The target is a putative DNA-binding protein from bacteria.

Target sequence: MPPSTVAALAQLGADLAVARLRRKESLKTWAKRMGISVPTLLRLEAGEPSVSLGVLATALWLIGRDQALATLATPKEDRGALELDVRQAEDLGRARVRATTRAKMKKAAMRQTQPEGEAGP

Starting nanobody, numbered sequentially along the chain: QVQLVESGGGLVQAGGSLRLSCAASGFTSSSYNMYWYRQAPGKEREWVAAIFSKVDGTEYADSVKGRFTISRDNAKNTVYLQMNSLKPEDTAVYYCYVHADGRYWGQGTQVTVSA

In silico complex, binder last:
Amino acid sequence: MPPSTVAALAQLGADLAVARLRRKESLKTWAKRMGISVPTLLRLEAGEPSVSLGVLATALWLIGRDQALATLATPKEDRGALELDVRQAEDLGRARVRATTRAKMKKAAMRQTQPEGEAGP
Amino acid sequence: QVQLVESGGGLVQAGGSLRLSCAASGFTSSSYNMYWYRQAPGKEREWVAAIFSKVDGTEYADSVKGRFTISRDNAKNTVYLQMNSLKPEDTAVYYCYVHADGRYWGQGTQVTVSA
């Protein structure tokens, strides 16, 4: 895993432990409410990547933050996809210019899109 | 490089006390949850105590609650485990653990409690 991702999980795990402790819940009582073992909860709060997404989602639900999970990849905030859309619009514009030029000499007016390489987030 | 070095183990009579130290290097230990685990011969490694990074909070396994205290000295980048009222059942190798940019274990320190 990338180092920044490992660090982000450690921070998330530590924050989940804070949320539990502010609610005055022990590891034992919190694990019971989540339907998991104490060792699994320890791994979650340490930020270990082996913890299932379902366990993470349940922890967020208990603290009222499960909707934040649903918004992590909101399309409006995906800058990489927005940059791809701009490139596709530019390629379509170039394709339309080429098709218009051909239509003056011949009959060919079809929209084209041209995929380009992109840098992912 | 992240390193954890435990010390302070030894032989002690039942009812006695020991203080374990976990000296951390290569990272700021106060930025992470820190843990003590132990492993007795023929048994699986088990969690003993935790100290949390973002709130002054500690937590203990039921078997040690009230007898063991985890603490931190940020100036020395060191985590401690004060073990009081020791029992033969506490005999184990004690390990310090952190999950920072990876999972790191110390080499362990032996604690032996004689009857």

All structures and changes in binding described here are computational predictions, not experimental observations.

In the first round, the CDR3 substitution D101G gives a better predicted binder, which becomes the incumbent. Both aspartate and glycine only graze target Val6, so the benefit may be indirect, perhaps through a more flexible loop. Binder Tyr35 gains a hydrogen bond to the backbone of target Leu42, and binder Arg103 gains one to target Ser50 while nearing the like-charged Arg43. Binder His99 loses its packing on target Ala46 and Gly47 and its hydrogen bond to the Ala46 backbone.

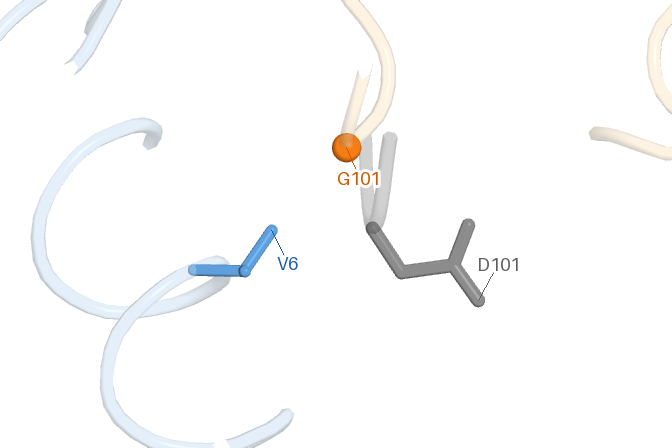
D101G beside target Val6, with the old side chain in gray, the new residue in orange and the target in blue. Throughout, dashed lines are the polar contacts of just the one model drawn; the text counts only contacts that most of the models share.

Round 2 tests Y97S, also in CDR3, and the result is a far poorer predicted binder. Tyr97 hydrogen-bonds to target Glu48, whereas the serine variant cannot be placed on the target with confidence. Serine keeps a hydroxyl but is probably too short to bring it to the carboxylate.

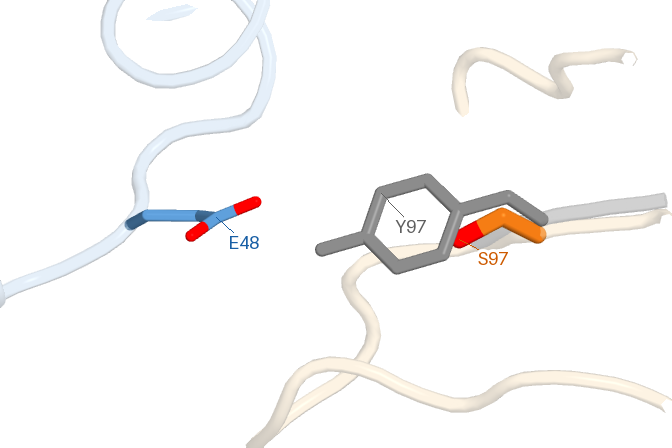
Y97S with target Glu48.

H99R, in round 3, makes the nanobody a much poorer predicted binder. The incumbent's His99, in CDR3, rests against target Glu48, and no reliable complex emerges with arginine. A nearby acid is apparently not enough to make a long, flexible cation fit here.

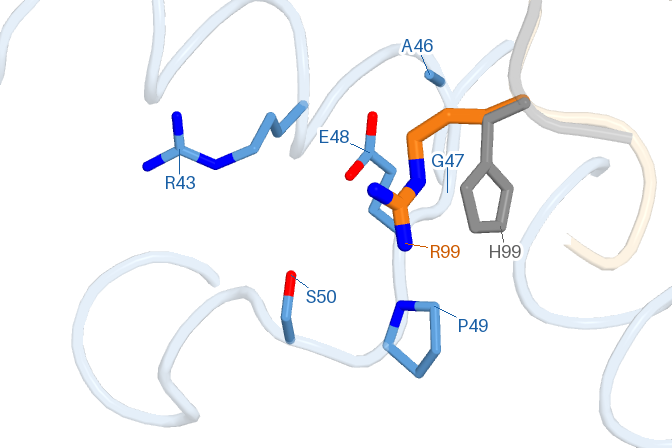
H99R overlaid on the earlier design's pose, with target Arg43 and Ala46 through Ser50.

With H99F, round 4 yields a better predicted binder and a new incumbent. Where histidine packs only against target Glu48, phenylalanine covers Gly47, Glu48 and Pro49. Its larger, nonpolar ring plausibly suits the exposed glycine backbone and the proline ring of this target loop.

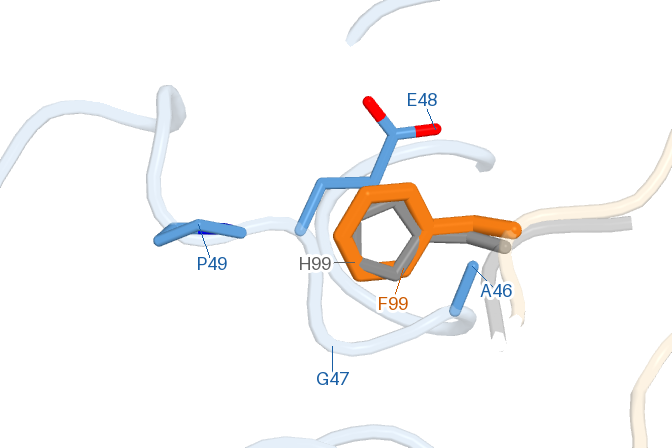
H99F against target Ala46, Gly47, Glu48 and Pro49.

Round 5 combines E59I in CDR2 with Y97H, producing a far poorer predicted binder. Binder Glu59 forms a salt bridge with target Arg20, lies against Ser26 and Leu27, and hydrogen-bonds to the Leu27 backbone. Isoleucine can make neither polar interaction, and histidine may not reach target Glu48 as Tyr97 does. The variant has no dependable placement, and the two effects cannot be separated.

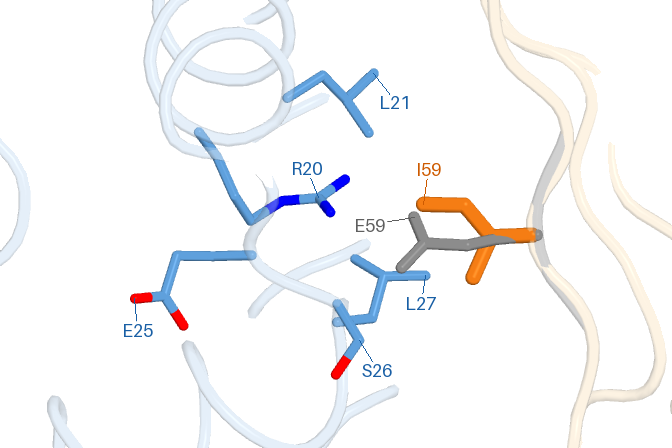
E59I superimposed on the earlier design's pose, near target Arg20, Ser26 and Leu27.

The F99N variant of round 6 is a much poorer predicted binder than the incumbent. Asparagine trades the ring's packing on the target loop for hydrogen bonds to the backbone of Ala46 and Gly47. Binder Lys54 and Arg103 gain some packing, but the hydrogen bonds acquired in the first round disappear. Small polar contacts seem an inadequate replacement for a broad aromatic face.

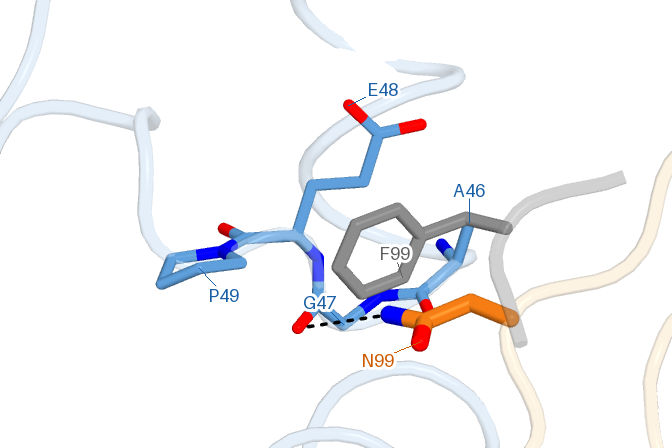
F99N beside target residues Ala46 through Pro49.

Y35F in CDR1 and V55P in CDR2 together make a far poorer predicted binder in round 7. Binder Tyr35 both packs against target Leu42 and bonds to its backbone, while binder Val55 touches target Val18 and Leu21. No trustworthy complex is found for the variant. Phenylalanine removes the bonding hydroxyl and proline may distort CDR2, but this round isolates neither.

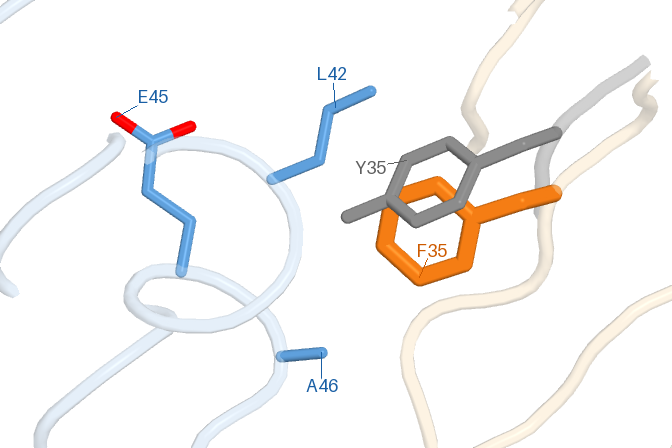
Y35F with target Leu42, Glu45 and Ala46.

Round 8 pairs F52D with E59F, both in CDR2, and gives a much poorer predicted binder. Binder Phe52 sits on target Ala17 and Leu21, a nonpolar helical surface where a carboxylate would be costly to bury. Phenylalanine at 59, conversely, cannot keep the glutamate's polar links to target Arg20 and the Leu27 backbone. Either mismatch could explain why the variant's position on the target is uncertain.

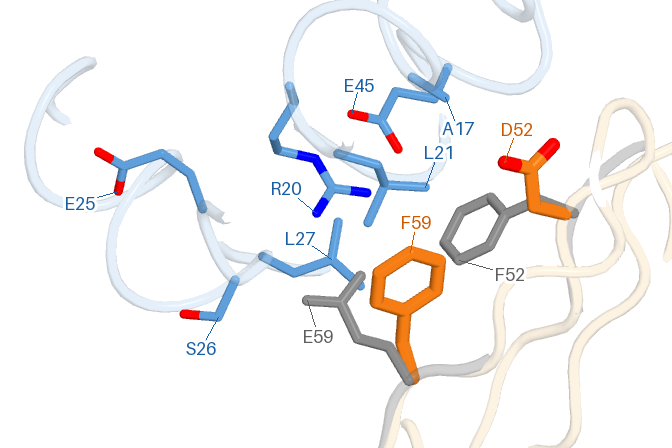
F52D and E59F laid over the earlier design's pose, with target Ala17, Arg20, Leu21 and Leu27.

In round 9, A50L in CDR2 accompanies F99L, and the design is a far poorer predicted binder. Binder Ala50 only brushes target Leu42, yet a larger residue might crowd its surroundings. Leucine at 99 remains hydrophobic but lacks the flat ring that covers target Gly47 through Pro49. With no credible complex to inspect, the cause remains open.

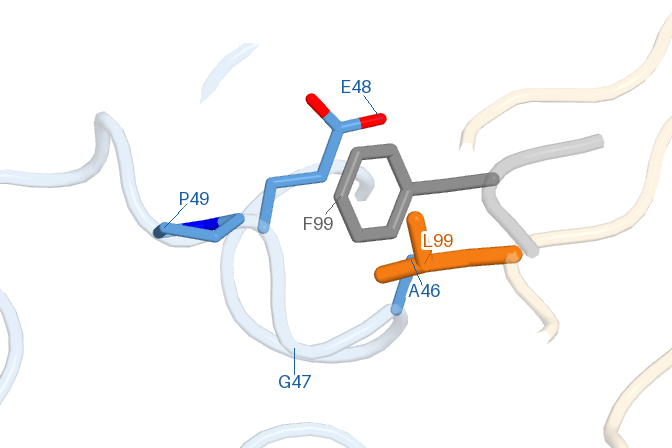
F99L next to target residues Ala46 through Pro49.

K54N, the CDR2 substitution of round 10, leaves a much poorer predicted binder. Asparagine preserves the lysine's contact with target Ala14 but loses its salt bridge to Asp15. As no other contact changes, this charge pair appears to be an important anchor on the target helix.

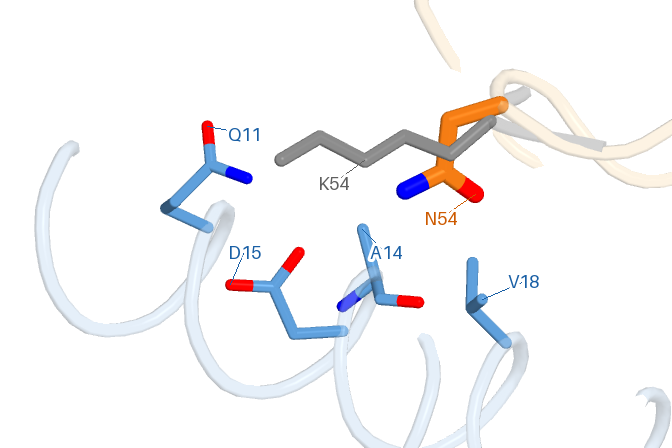
K54N facing target Gln11, Ala14, Asp15 and Val18.

Round 11 introduces Y35L, an about equally good predicted binder, so the incumbent stays. Leucine still packs against target Leu42 without the tyrosine's backbone hydrogen bond, and binder Phe52 gains contacts with target Leu27 and Leu42. The hydroxyl thus seems dispensable, at least when packing compensates. This casts some suspicion on the proline in round 7, without proving it responsible.

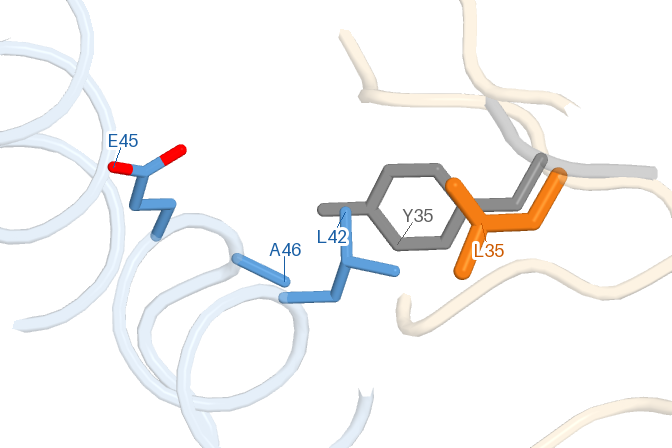
Y35L beside target Leu42, Glu45 and Ala46.

Substituting F99E in round 12 produces a far poorer predicted binder. The incumbent's ring lies across target Gly47, Glu48 and Pro49, whereas the variant has no well-defined bound arrangement. Glutamate removes the aromatic surface and would probably be repelled by Glu48.

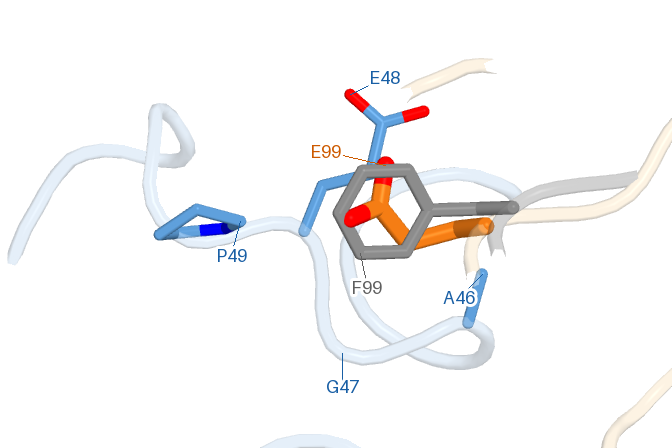
F99E with target Ala46, Gly47, Glu48 and Pro49.

Round 13 tests E59D, which is a better predicted binder and is carried forward. Aspartate retains the salt bridge to target Arg20, the packing on Ser26 and Leu27, and the hydrogen bond to the Leu27 backbone. Elsewhere, binder Phe52 now meets target Leu27, and binder Lys54 meets target Val18. The unchanged local contacts do not explain the gain, although a shorter acid may let CDR2 settle closer.

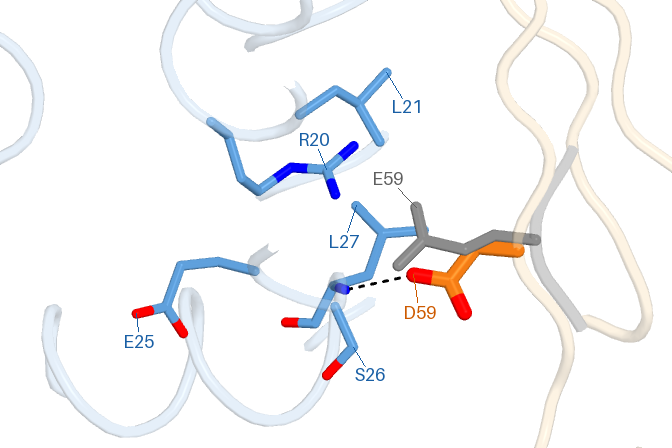
E59D among target Arg20, Leu21, Glu25, Ser26 and Leu27.

The CDR2 pair V55T and G57A gives a better predicted binder in round 14, and both enter the incumbent. Threonine keeps the valine's contact with target Leu21, while alanine packs against that leucine, which glycine scarcely reaches. Binder Phe52 shifts from target Leu21 to Ala17 and Glu45, and binder Asp59 leaves target Ser26. The added methyl group may fill a small gap, but neither substitution is tested alone.

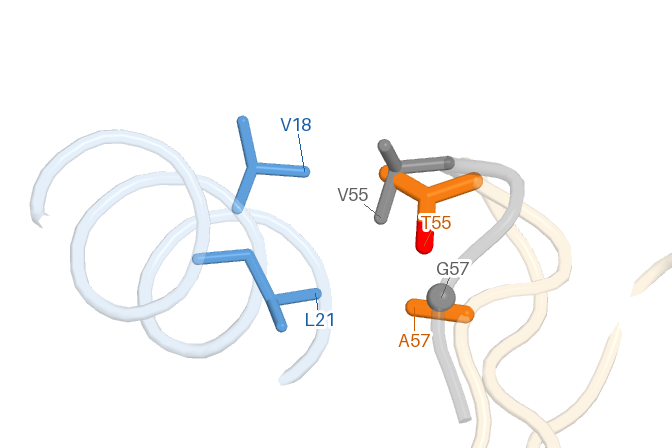
V55T and G57A with target Val18 and Leu21.

With N33L in CDR1, round 15 returns a much poorer predicted binder. Asparagine hydrogen-bonds to the backbone of target Glu45, whereas leucine merely rests against that residue. Binder Phe52 gains target Val18 but loses Leu27 and Glu45, and binder Lys54 loses target Ala14. The bulkier side chain seems both to remove a polar anchor and to unsettle CDR2.

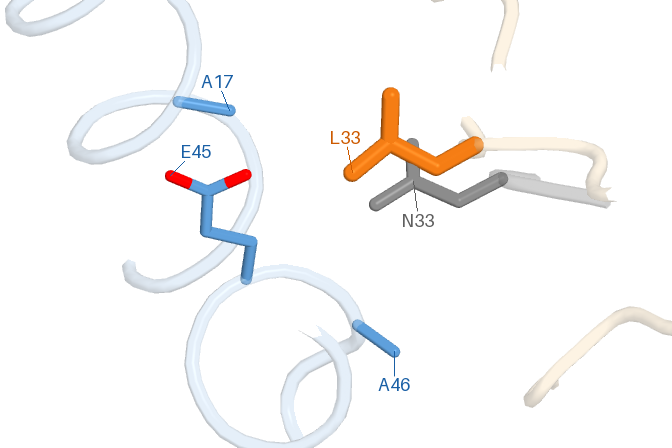
N33L near target Ala17, Glu45 and Ala46.

The Y97P design of round 16 is a far poorer predicted binder. Proline loses the hydrogen bond to target Glu48 and makes no persistent contact of its own. Binder Tyr35 and Phe52 also come away from target Ala46 and Glu45, respectively. Proline may disturb the backbone, but the shared outcome with serine suggests that the tyrosine's reach matters.

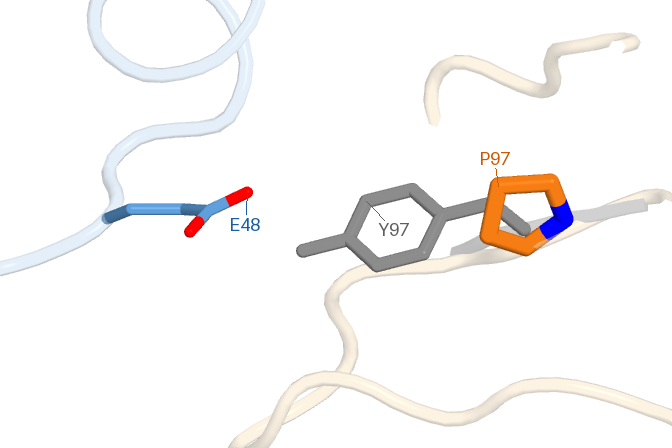
Y97P with target Glu48.

In round 17, R103S in CDR3 gives neither a clearly better nor a clearly poorer predicted binder, and is not retained. Arginine forms a salt bridge with target Glu48 and a hydrogen bond with Ser50, but lies near the target's positively charged Arg43. Serine only just reaches Glu48. Relief from repulsion may roughly offset the lost attractions.

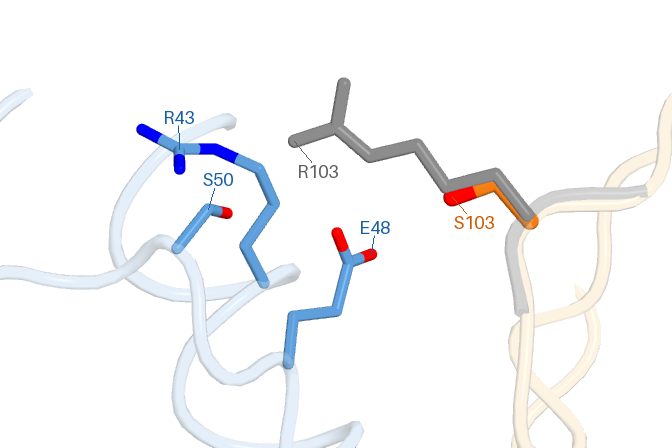
R103S beside target Arg43, Glu48 and Ser50.

Round 18 joins S53K and D59N in CDR2, making a much poorer predicted binder. Ser53 skims target Ala14, and lysine makes similarly marginal contact with Ala10 and Ala14. Binder Asp59, whose salt bridge to target Arg20 is no longer evident in the incumbent, hydrogen-bonds to the target's Leu27 backbone. Asparagine still packs on Leu27 but bonds to Arg20 instead, and binder Thr55 loses target Leu21. The missing backbone bond is a plausible cause, though the added lysine may contribute.

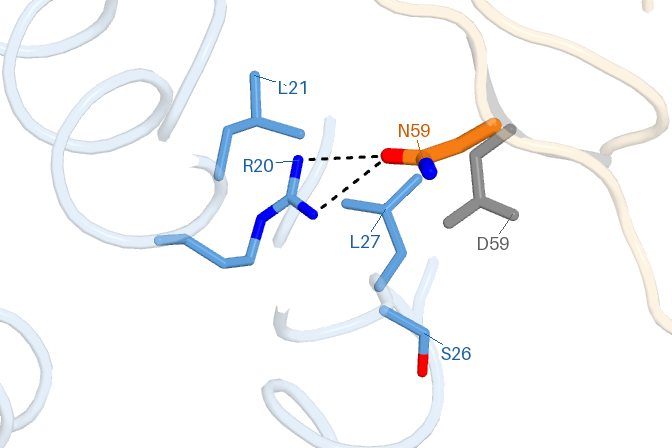
D59N with target Arg20, Leu21, Ser26 and Leu27.

The best design is the incumbent from round 14, which carries V55T, G57A, E59D, H99F and D101G and is a far better predicted binder than the starting nanobody.

Final sequence: QVQLVESGGGLVQAGGSLRLSCAASGFTSSSYNMYWYRQAPGKEREWVAAIFSKTDATDYADSVKGRFTISRDNAKNTVYLQMNSLKPEDTAVYYCYVFAGGRYWGQGTQVTVSA

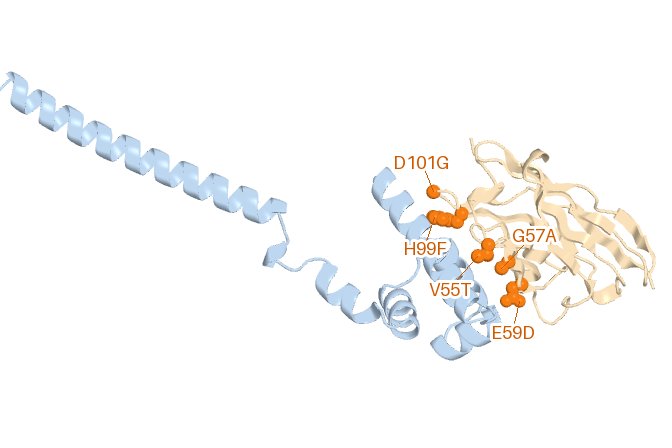
The final complex, with the target in pale blue, the binder in pale orange and the side chains that differ from the start as orange spheres.

Against this target, the predictions favor two aromatic residues in CDR3: Phe99 to cover the target loop from Gly47 to Pro49, and Tyr97 to hydrogen-bond to Glu48. Glycine is preferred to aspartate at binder position 101, despite making almost no contact. The favored polar anchors are binder Lys54 opposite target Asp15, binder Asn33 at the backbone of target Glu45, and a short acid, binder Asp59, at the backbone of target Leu27.

Nonpolar packing completes the modelled interface, with binder Phe52 on target Ala17 and Leu27, and the compact binder pair Thr55 and Ala57 on target Leu21. In the nanobody framework, Trp47 covers target Leu27, Val38 and Leu42, and binder Asp62 pairs with target Lys28, although neither position is varied. There is some latitude at binder position 35, which accepts leucine, and at 103, which accepts serine.

The predictions disfavor charged or small polar residues at binder position 99, serine or proline at 97, loss of the positive charge at 54, and leucine at 33. Less certainly, because the evidence comes from paired substitutions, they also argue against an acid at 52, proline at 55 and removal of the acid at 59.